The target is the carboxypeptidase regulatory-like domain-containing protein from Amycolatopsis.

Target sequence: MLFALEPADPDIEVLKACGYREPAVARGDERTRSITFEGASRTVVLTVTPTSGGLVRVDGWLTPPAALPVELRTPDGPVATSSDERGRFAFDQVGRGTVQLVVRDNGTTLTPSIVV

Starting binder sequence: SMRELPLAVLAYLIGKAFPLGLHRLYEDDIRKFLRKYLDDEEDVEEIIDALKSVPDGDELLYHWVDGRTVKITIRHRDKDGKKEPIVDVEINN

Predicted complex (target, then binder):
Amino acid sequence: MLFALEPADPDIEVLKACGYREPAVARGDERTRSITFEGASRTVVLTVTPTSGGLVRVDGWLTPPAALPVELRTPDGPVATSSDERGRFAFDQVGRGTVQLVVRDNGTTLTPSIVV
Amino acid sequence: SMRELPLAVLAYLIGKAFPLGLHRLYEDDIRKFLRKYLDDEEDVEEIIDALKSVPDGDELLYHWVDGRTVKITIRHRDKDGKKEPIVDVEINN
């Protein structure tokens, strides 16, 4: 009897980075950068803005829009929020280091890790 | 800043939809384009407002993993007291 190929794992979609903008050093006052993640069913655009104390703010735009639980895995542990009905979410006061976004609906959507 | 997120979305959509070369979009062109991808008029307006909020001549350069660049130059014109954005796009590989 063959083992079942049906997963113990849920529906998981792993996004891939497809594009980005880095701050222009020559312009002097642009400190926000952006990274876009794309998959088969969802796209997430993130911006990362430095704030006081060596921390950052992460803003996100989720498409298709939906109000969903979102979690940012950080070196200091996970932080949770929700997107609104327009797919917007934010994490304030995020510690520097490697982070990963998780979006939960019927399944789970993950970004690759990025350094903030 | 808060304007970077809407502009990043615009750059992504442009890179998805437009071929290599030079393109100019007036406000009505931008709105019609955005409505193909965004169902909510508030999202369209947020991007238009972001375009109006940046300095005239502002440039955004987006790098795609496939090696393309999308350069967006944002200009404004005053038409009958209204500030109208104009977007010049250059897509290169």

All structures and binding outcomes here are computed predictions, not measurements.

Step 1. Is Y37H a gain, a loss or neutral for binding, with the starting design as the reference?

Prediction: Neutral. The binder's Tyr37, in helix 2, has no lasting contact with the target, and neither does histidine. The edit is not kept.

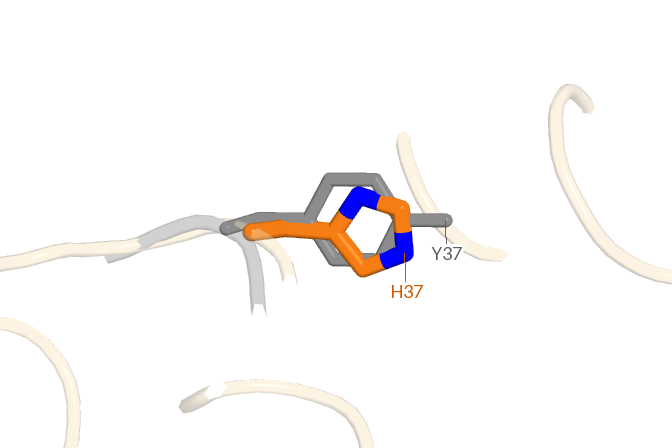
Y37H, with the old side chain gray and the new one orange; target residues, blue in close-ups, are too distant to appear here. Each close-up shows one of several predicted models, with close polar atoms joined by dashes; a bond that most other predictions lack is treated as absent in the text.

Step 2. Does I30V make the binder less effective at binding the target?

Prediction: No; about equally effective. Neither isoleucine nor the smaller valine engages the target from this helix 2 position. The binder's Glu42 loses a backbone hydrogen bond to target Arg86 at no evident cost. The reference stays.

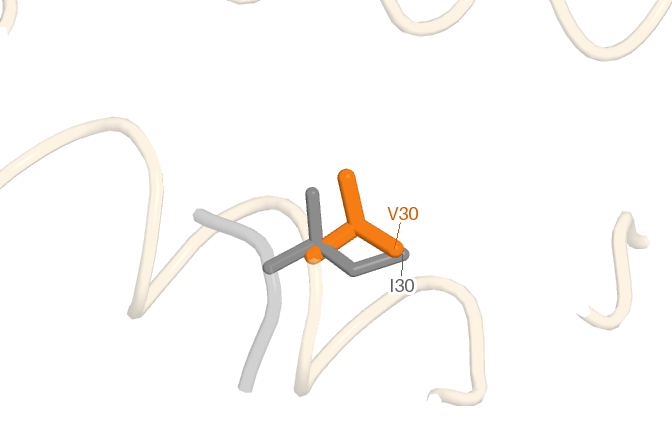
I30V, with no target residue near enough to draw.

Step 3. Does the variant with M2L, P6F and W64Y retain, exceed or fall short of the reference's binding?

Prediction: It falls short. In binder helix 1, Phe6 keeps proline's contact with target Trp61 and adds Arg88, while Leu2 in the preceding loop newly brushes target Asp59. In strand 2, however, Trp64 rests against target Cys18, whereas tyrosine only grazes Cys18 and Gly19. Some contacts form elsewhere, but hydrogen bonds to target Thr43 and Arg86 disappear. The smaller ring at 64 may contribute, though no edit is isolated. All are dropped.

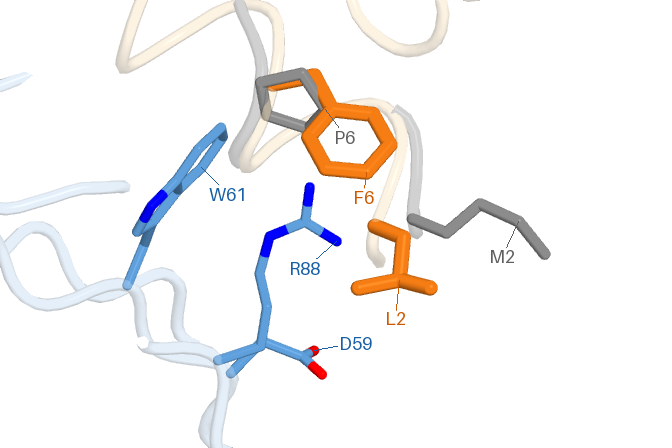
P6F and M2L beside target Asp59, Trp61 and Arg88.

Step 4. Would E4K count as an affinity-maturing edit?

Prediction: No, modelled affinity stays about flat. Glu4, in binder helix 1, forms a salt bridge with target Arg21 but lies near the negative Glu30. Lysine keeps the contact with target Thr32 and adds Asp29, yet puts a positive charge beside Arg21. This mixed patch seems to offer either charge a compromise. Glu4 stays.

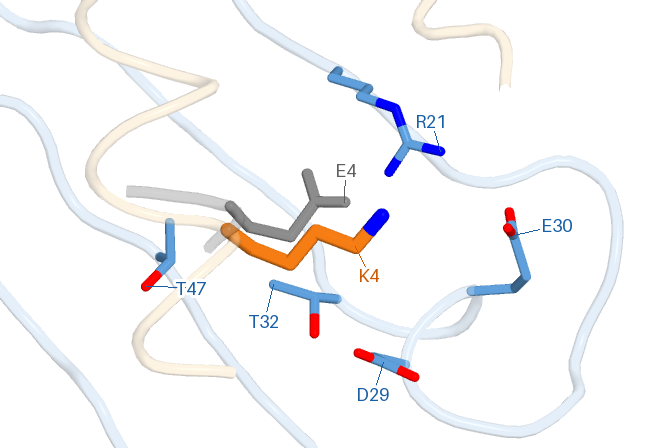
E4K among target Arg21, Asp29, Glu30, Thr32 and Thr47.

Step 5. Are V9E, L61Y and H63V together a gain, a loss or neutral for binding?

Prediction: A large loss. In the reference, Val9 of helix 1 nestles against target Val45 and Trp61. On binder strand 2, Leu61 skims target Tyr20 and Arg21, and His63 pairs its backbone with Tyr20. The variant cannot be placed reliably on the target, so its contacts are unknown. Burying glutamate's charge in a nonpolar patch is a plausible cause, but the other edits may share the blame. None is kept.

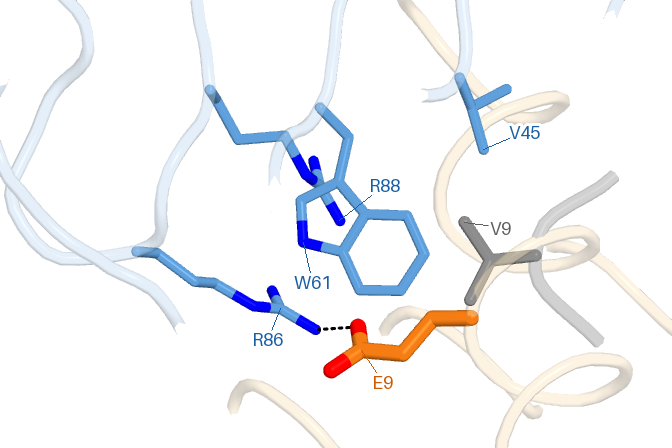
V9E with target Val45, Trp61, Arg86 and Arg88.

Step 6. Does H63N leave the binder less effective at binding?

Prediction: No; about as effective. Like histidine, asparagine lies against target Tyr20 and makes the backbone-to-backbone hydrogen bond, which needs no particular side chain. The reference keeps His63.

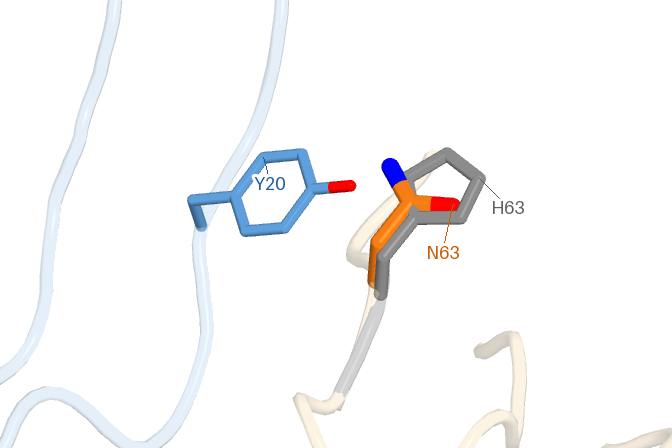
H63N next to target Tyr20.

Step 7. With E4L, H63K and V65P, does binding match, exceed or fall short of the reference?

Prediction: It falls short. Binder Leu4 touches target Thr32 and Thr47 but gives up the Arg21 salt bridge, while binder Lys63 preserves the contacts with target Tyr20. In the loop after strand 2, Pro65 still meets target Cys18 but loses valine's backbone hydrogen bond to it. Proline has no amide hydrogen to donate, so it may fray the strand pairing, although the edits' effects cannot be separated. The reference stands.

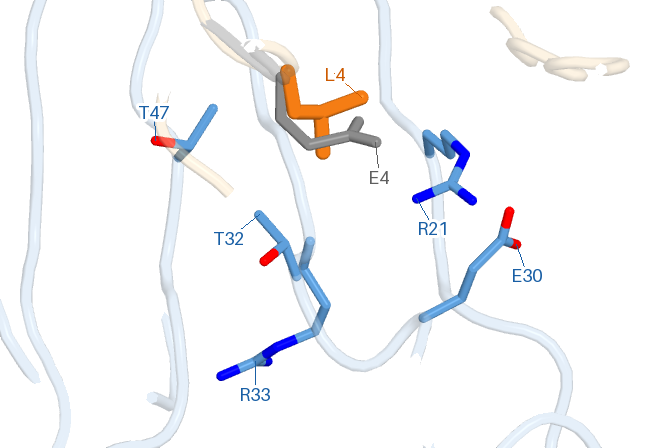
E4L with target Arg21, Glu30, Thr32, Arg33 and Thr47.

Step 8. Would F18L mature the binder's affinity?

Prediction: Yes, computed affinity improves. Neither phenylalanine nor leucine holds a target contact from this loop. Elsewhere, the binder's Tyr62 leaves target Arg21 to lie against Gly19 and hydrogen-bond with Thr36. The benefit may be indirect, through a shift in how the binder sits. F18L enters the reference.

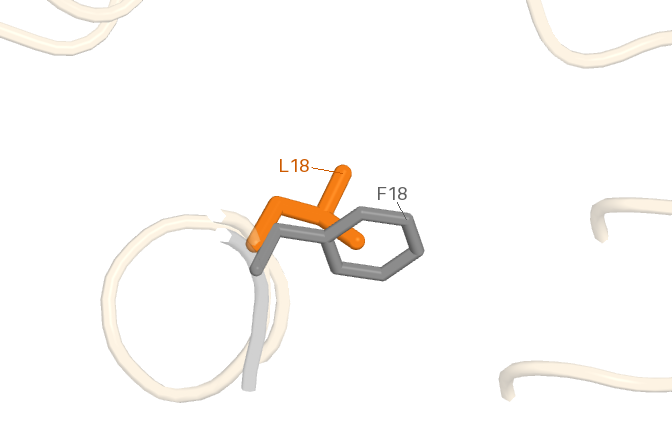
F18L, with no target residue within drawing range.

Step 9. Is Y26K a gain, a loss or neutral for binding?

Prediction: A gain. An aromatic ring in binder strand 1 gives way to a flexible, charged side chain. Neither steadily touches the target, so the contacts do not explain the result. Y26K is carried forward with F18L.

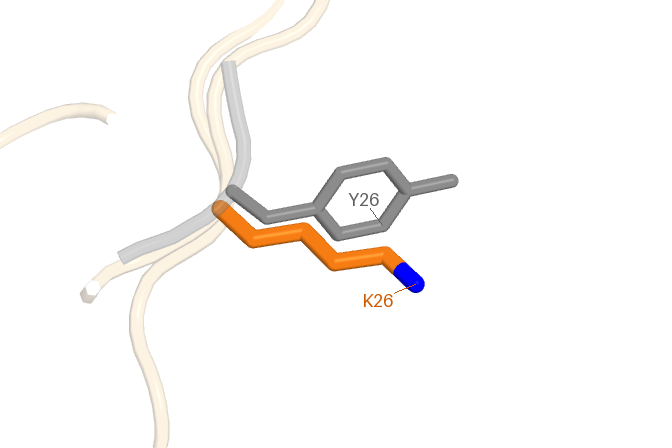
Y26K, with no target residue close enough to show.

Step 10. Does R3E render the binder less effective at binding?

Prediction: No; it is about equally effective. Arg3, in the binder's opening loop, only brushes target Asp29, and glutamate makes no persistent contact. There seems little here for a charge reversal to disturb. Arg3 stays.

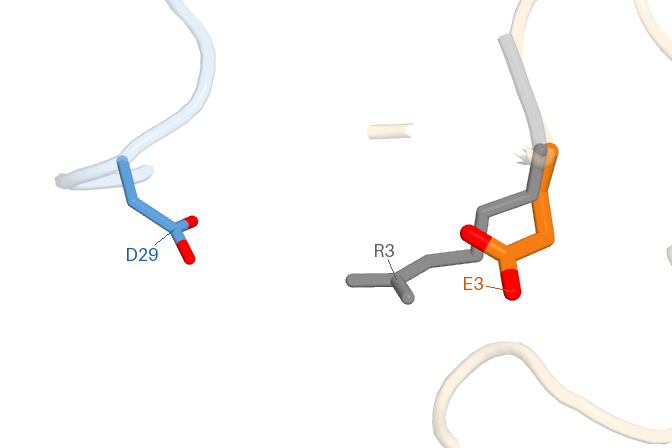
R3E near target Asp29.

Step 11. Does P6F alone retain, exceed or fall short of the reference's binding?

Prediction: It roughly retains it. Phenylalanine leans on target Arg88, where proline meets Trp61. That tryptophan also loses the binder's Asp43 and Ile47 but gains its Leu38, apparently an even trade. This suggests P6F alone does not account for step 3, though the reference has since changed. Pro6 stays.

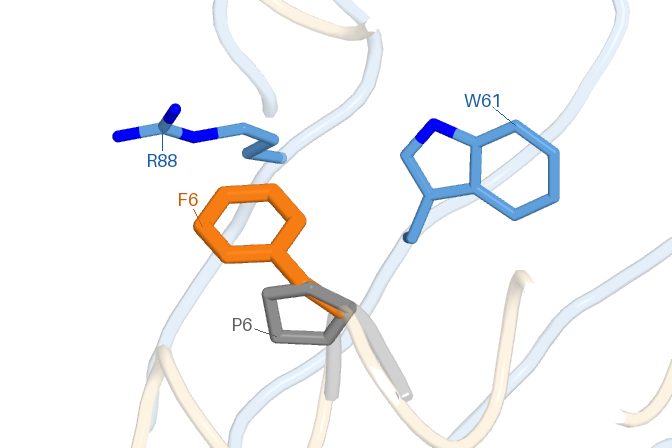
P6F beside target Trp61 and Arg88.

Step 12. Would M2L, G15Y and D58E together be affinity-maturing?

Prediction: Yes, expected affinity rises. Binder positions 2, in the opening loop, and 15, in helix 1, have no stable target contact before or after. In strand 2, Glu58 loses aspartate's faint touch on target Arg27. Meanwhile the binder's Trp64 spreads its contact to target Gly19 and Thr36. That broader packing may explain the gain, but no single edit can be credited. All three join the reference.

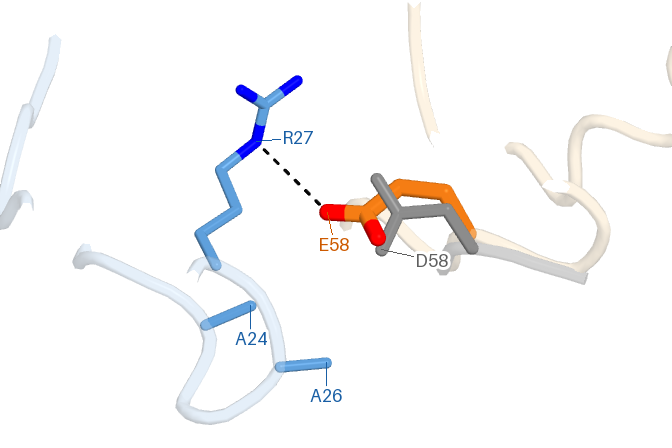
D58E with target Ala24, Ala26 and Arg27.

Step 13. Is the combination of P6L, E58D and L61V a gain, a loss or neutral for binding?

Prediction: Neutral. Binder Leu6 sits more fully against target Trp61 than proline does, Asp58 gains a salt bridge to target Arg27, and Val61 stays as peripheral as leucine. Further polar contacts form, but binder Glu4 and Tyr12 lose their packing with target Thr47 and Cys18, respectively. The changes may cancel out, and the edits are not kept.

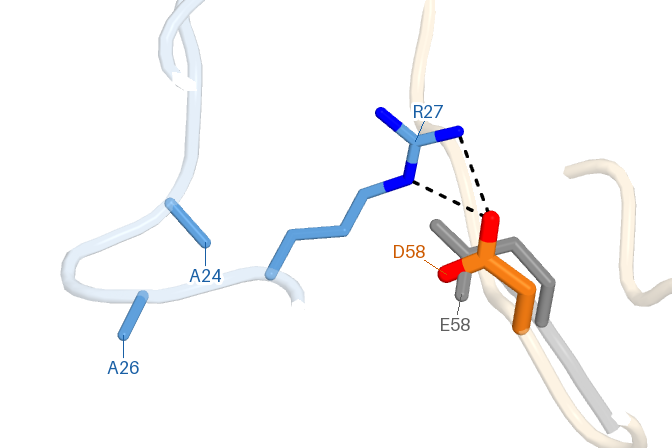
E58D with target Ala24, Ala26 and Arg27.

Step 14. Do A8Y, E58K and L61Y make the binder less effective at binding?

Prediction: Yes, far less effective. Ala8, in binder helix 1, lightly touches target Ser34 and Val45. Tyrosine presses into that surface and hydrogen-bonds to Gly19, Tyr20 and Thr36. Binder Lys58 gains a salt bridge with target Glu30, and Tyr61 only grazes target Arg21. Yet binder Tyr12, Ile47 and Leu60 lose their respective contacts with target Cys18, Trp61 and Arg21. The bulky Tyr8 may wedge the interface apart, although L61Y, also present in step 5, cannot be cleared. The reference is unchanged.

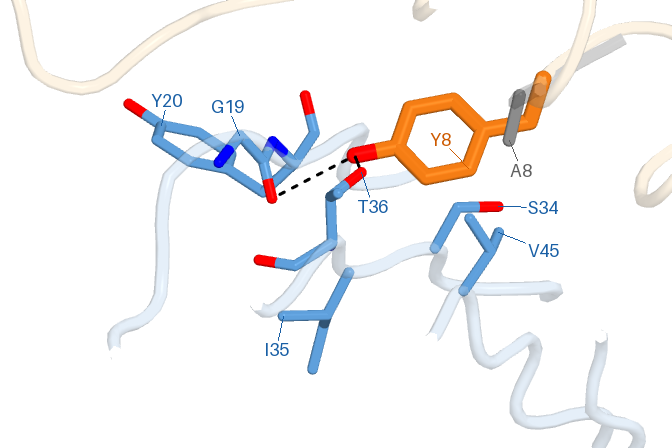
A8Y among target Gly19, Tyr20, Ser34, Ile35, Thr36 and Val45.

Step 15. Does the D40V variant retain, exceed or fall short of the reference's binding?

Prediction: It roughly retains it. Aspartate and valine alike scarcely reach target Arg86 from this loop, so the charge here probably adds little. Binder Glu58 comes near the like-charged target Glu30 without apparent penalty. The reference keeps Asp40.

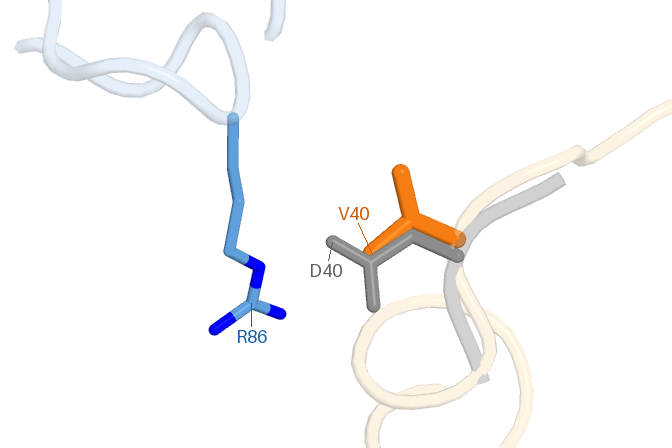
D40V near target Arg86.

Step 16. Would V65N be considered affinity-maturing?

Prediction: No, modelled affinity is about level. Asparagine preserves both valine's packing and its backbone hydrogen bond with target Cys18. Set beside proline in step 7, this suggests the backbone matters more here than a nonpolar side chain. Val65 stays.

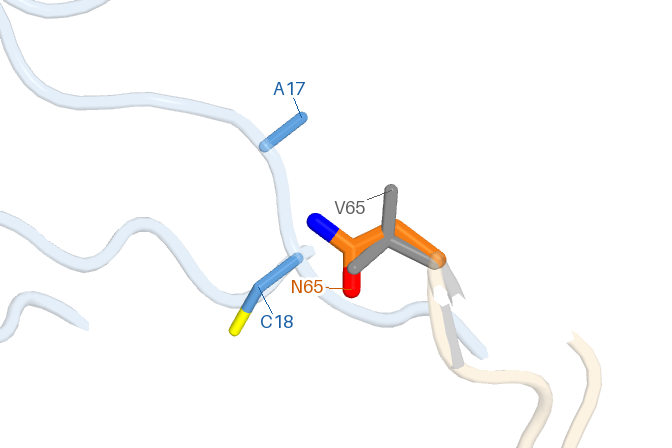
V65N beside target Ala17 and Cys18.

Step 17. Is S1N a gain, a loss or neutral for binding?

Prediction: Neutral. The binder's Ser1 makes a backbone hydrogen bond to target Thr32, while asparagine finds no settled partner. A bond at a presumably mobile chain end may be worth little. The edit is not kept.

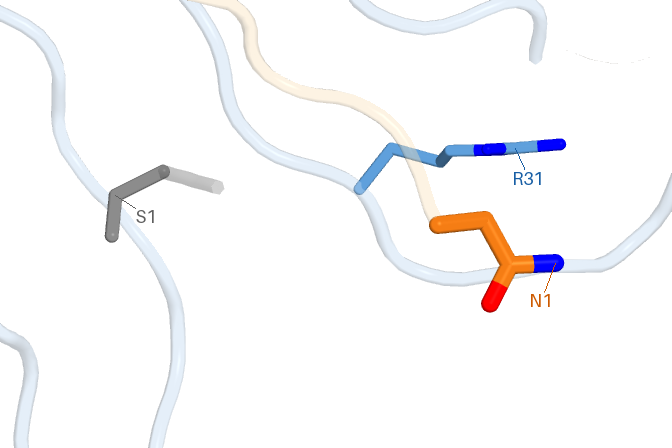
S1N near target Arg31, with the old binder laid onto the new pose.

The best design is the reference from step 12, carrying M2L, G15Y, F18L, Y26K and D58E. It is predicted to bind far better than the start, with a confidently modelled interface, although none of these edited residues steadily contacts the target.

Final binder sequence: SLRELPLAVLAYLIYKALPLGLHRLKEDDIRKFLRKYLDDEEDVEEIIDALKSVPDGEELLYHWVDGRTVKITIRHRDKDGKKEPIVDVEINN

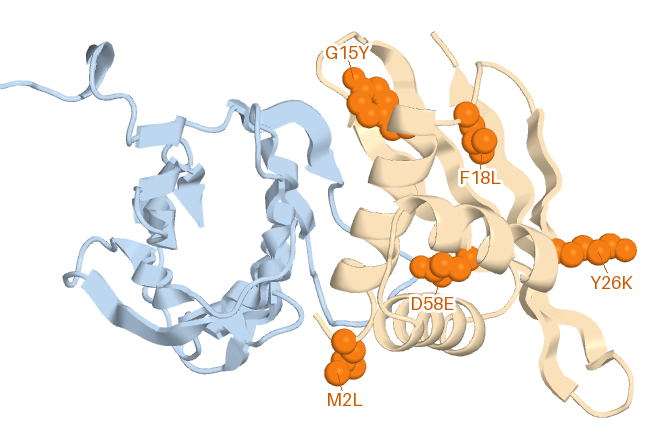
The final complex, target pale blue and binder pale orange, with side chains that differ from the start as orange spheres.

For this target, the predictions favor nonpolar binder residues, Leu5, Val9 and Ile47, on the patch around target Val45 and Trp61. Polar contacts surround it: binder Tyr12 hydrogen-bonds to target Glu38 and Thr43, binder Lys16 and Glu4 pair with target Glu38 and Arg21, and the acidic Glu42, Asp43 and Glu46 of helix 3 face target Arg86 and Arg88. Most of these positions are never edited, so their roles rest on the modelled structure.

The predictions also favor backbone pairing from binder positions 63 and 65 to target Tyr20 and Cys18, with the broad ring of Trp64 between them. Asparagine is tolerated at either pairing position, and positions away from the interface are worth varying. The likely things to avoid, all inferred from combined edits, are a charge at binder position 9, bulk at 8, proline at 65, a smaller ring at 64 and possibly tyrosine at 61.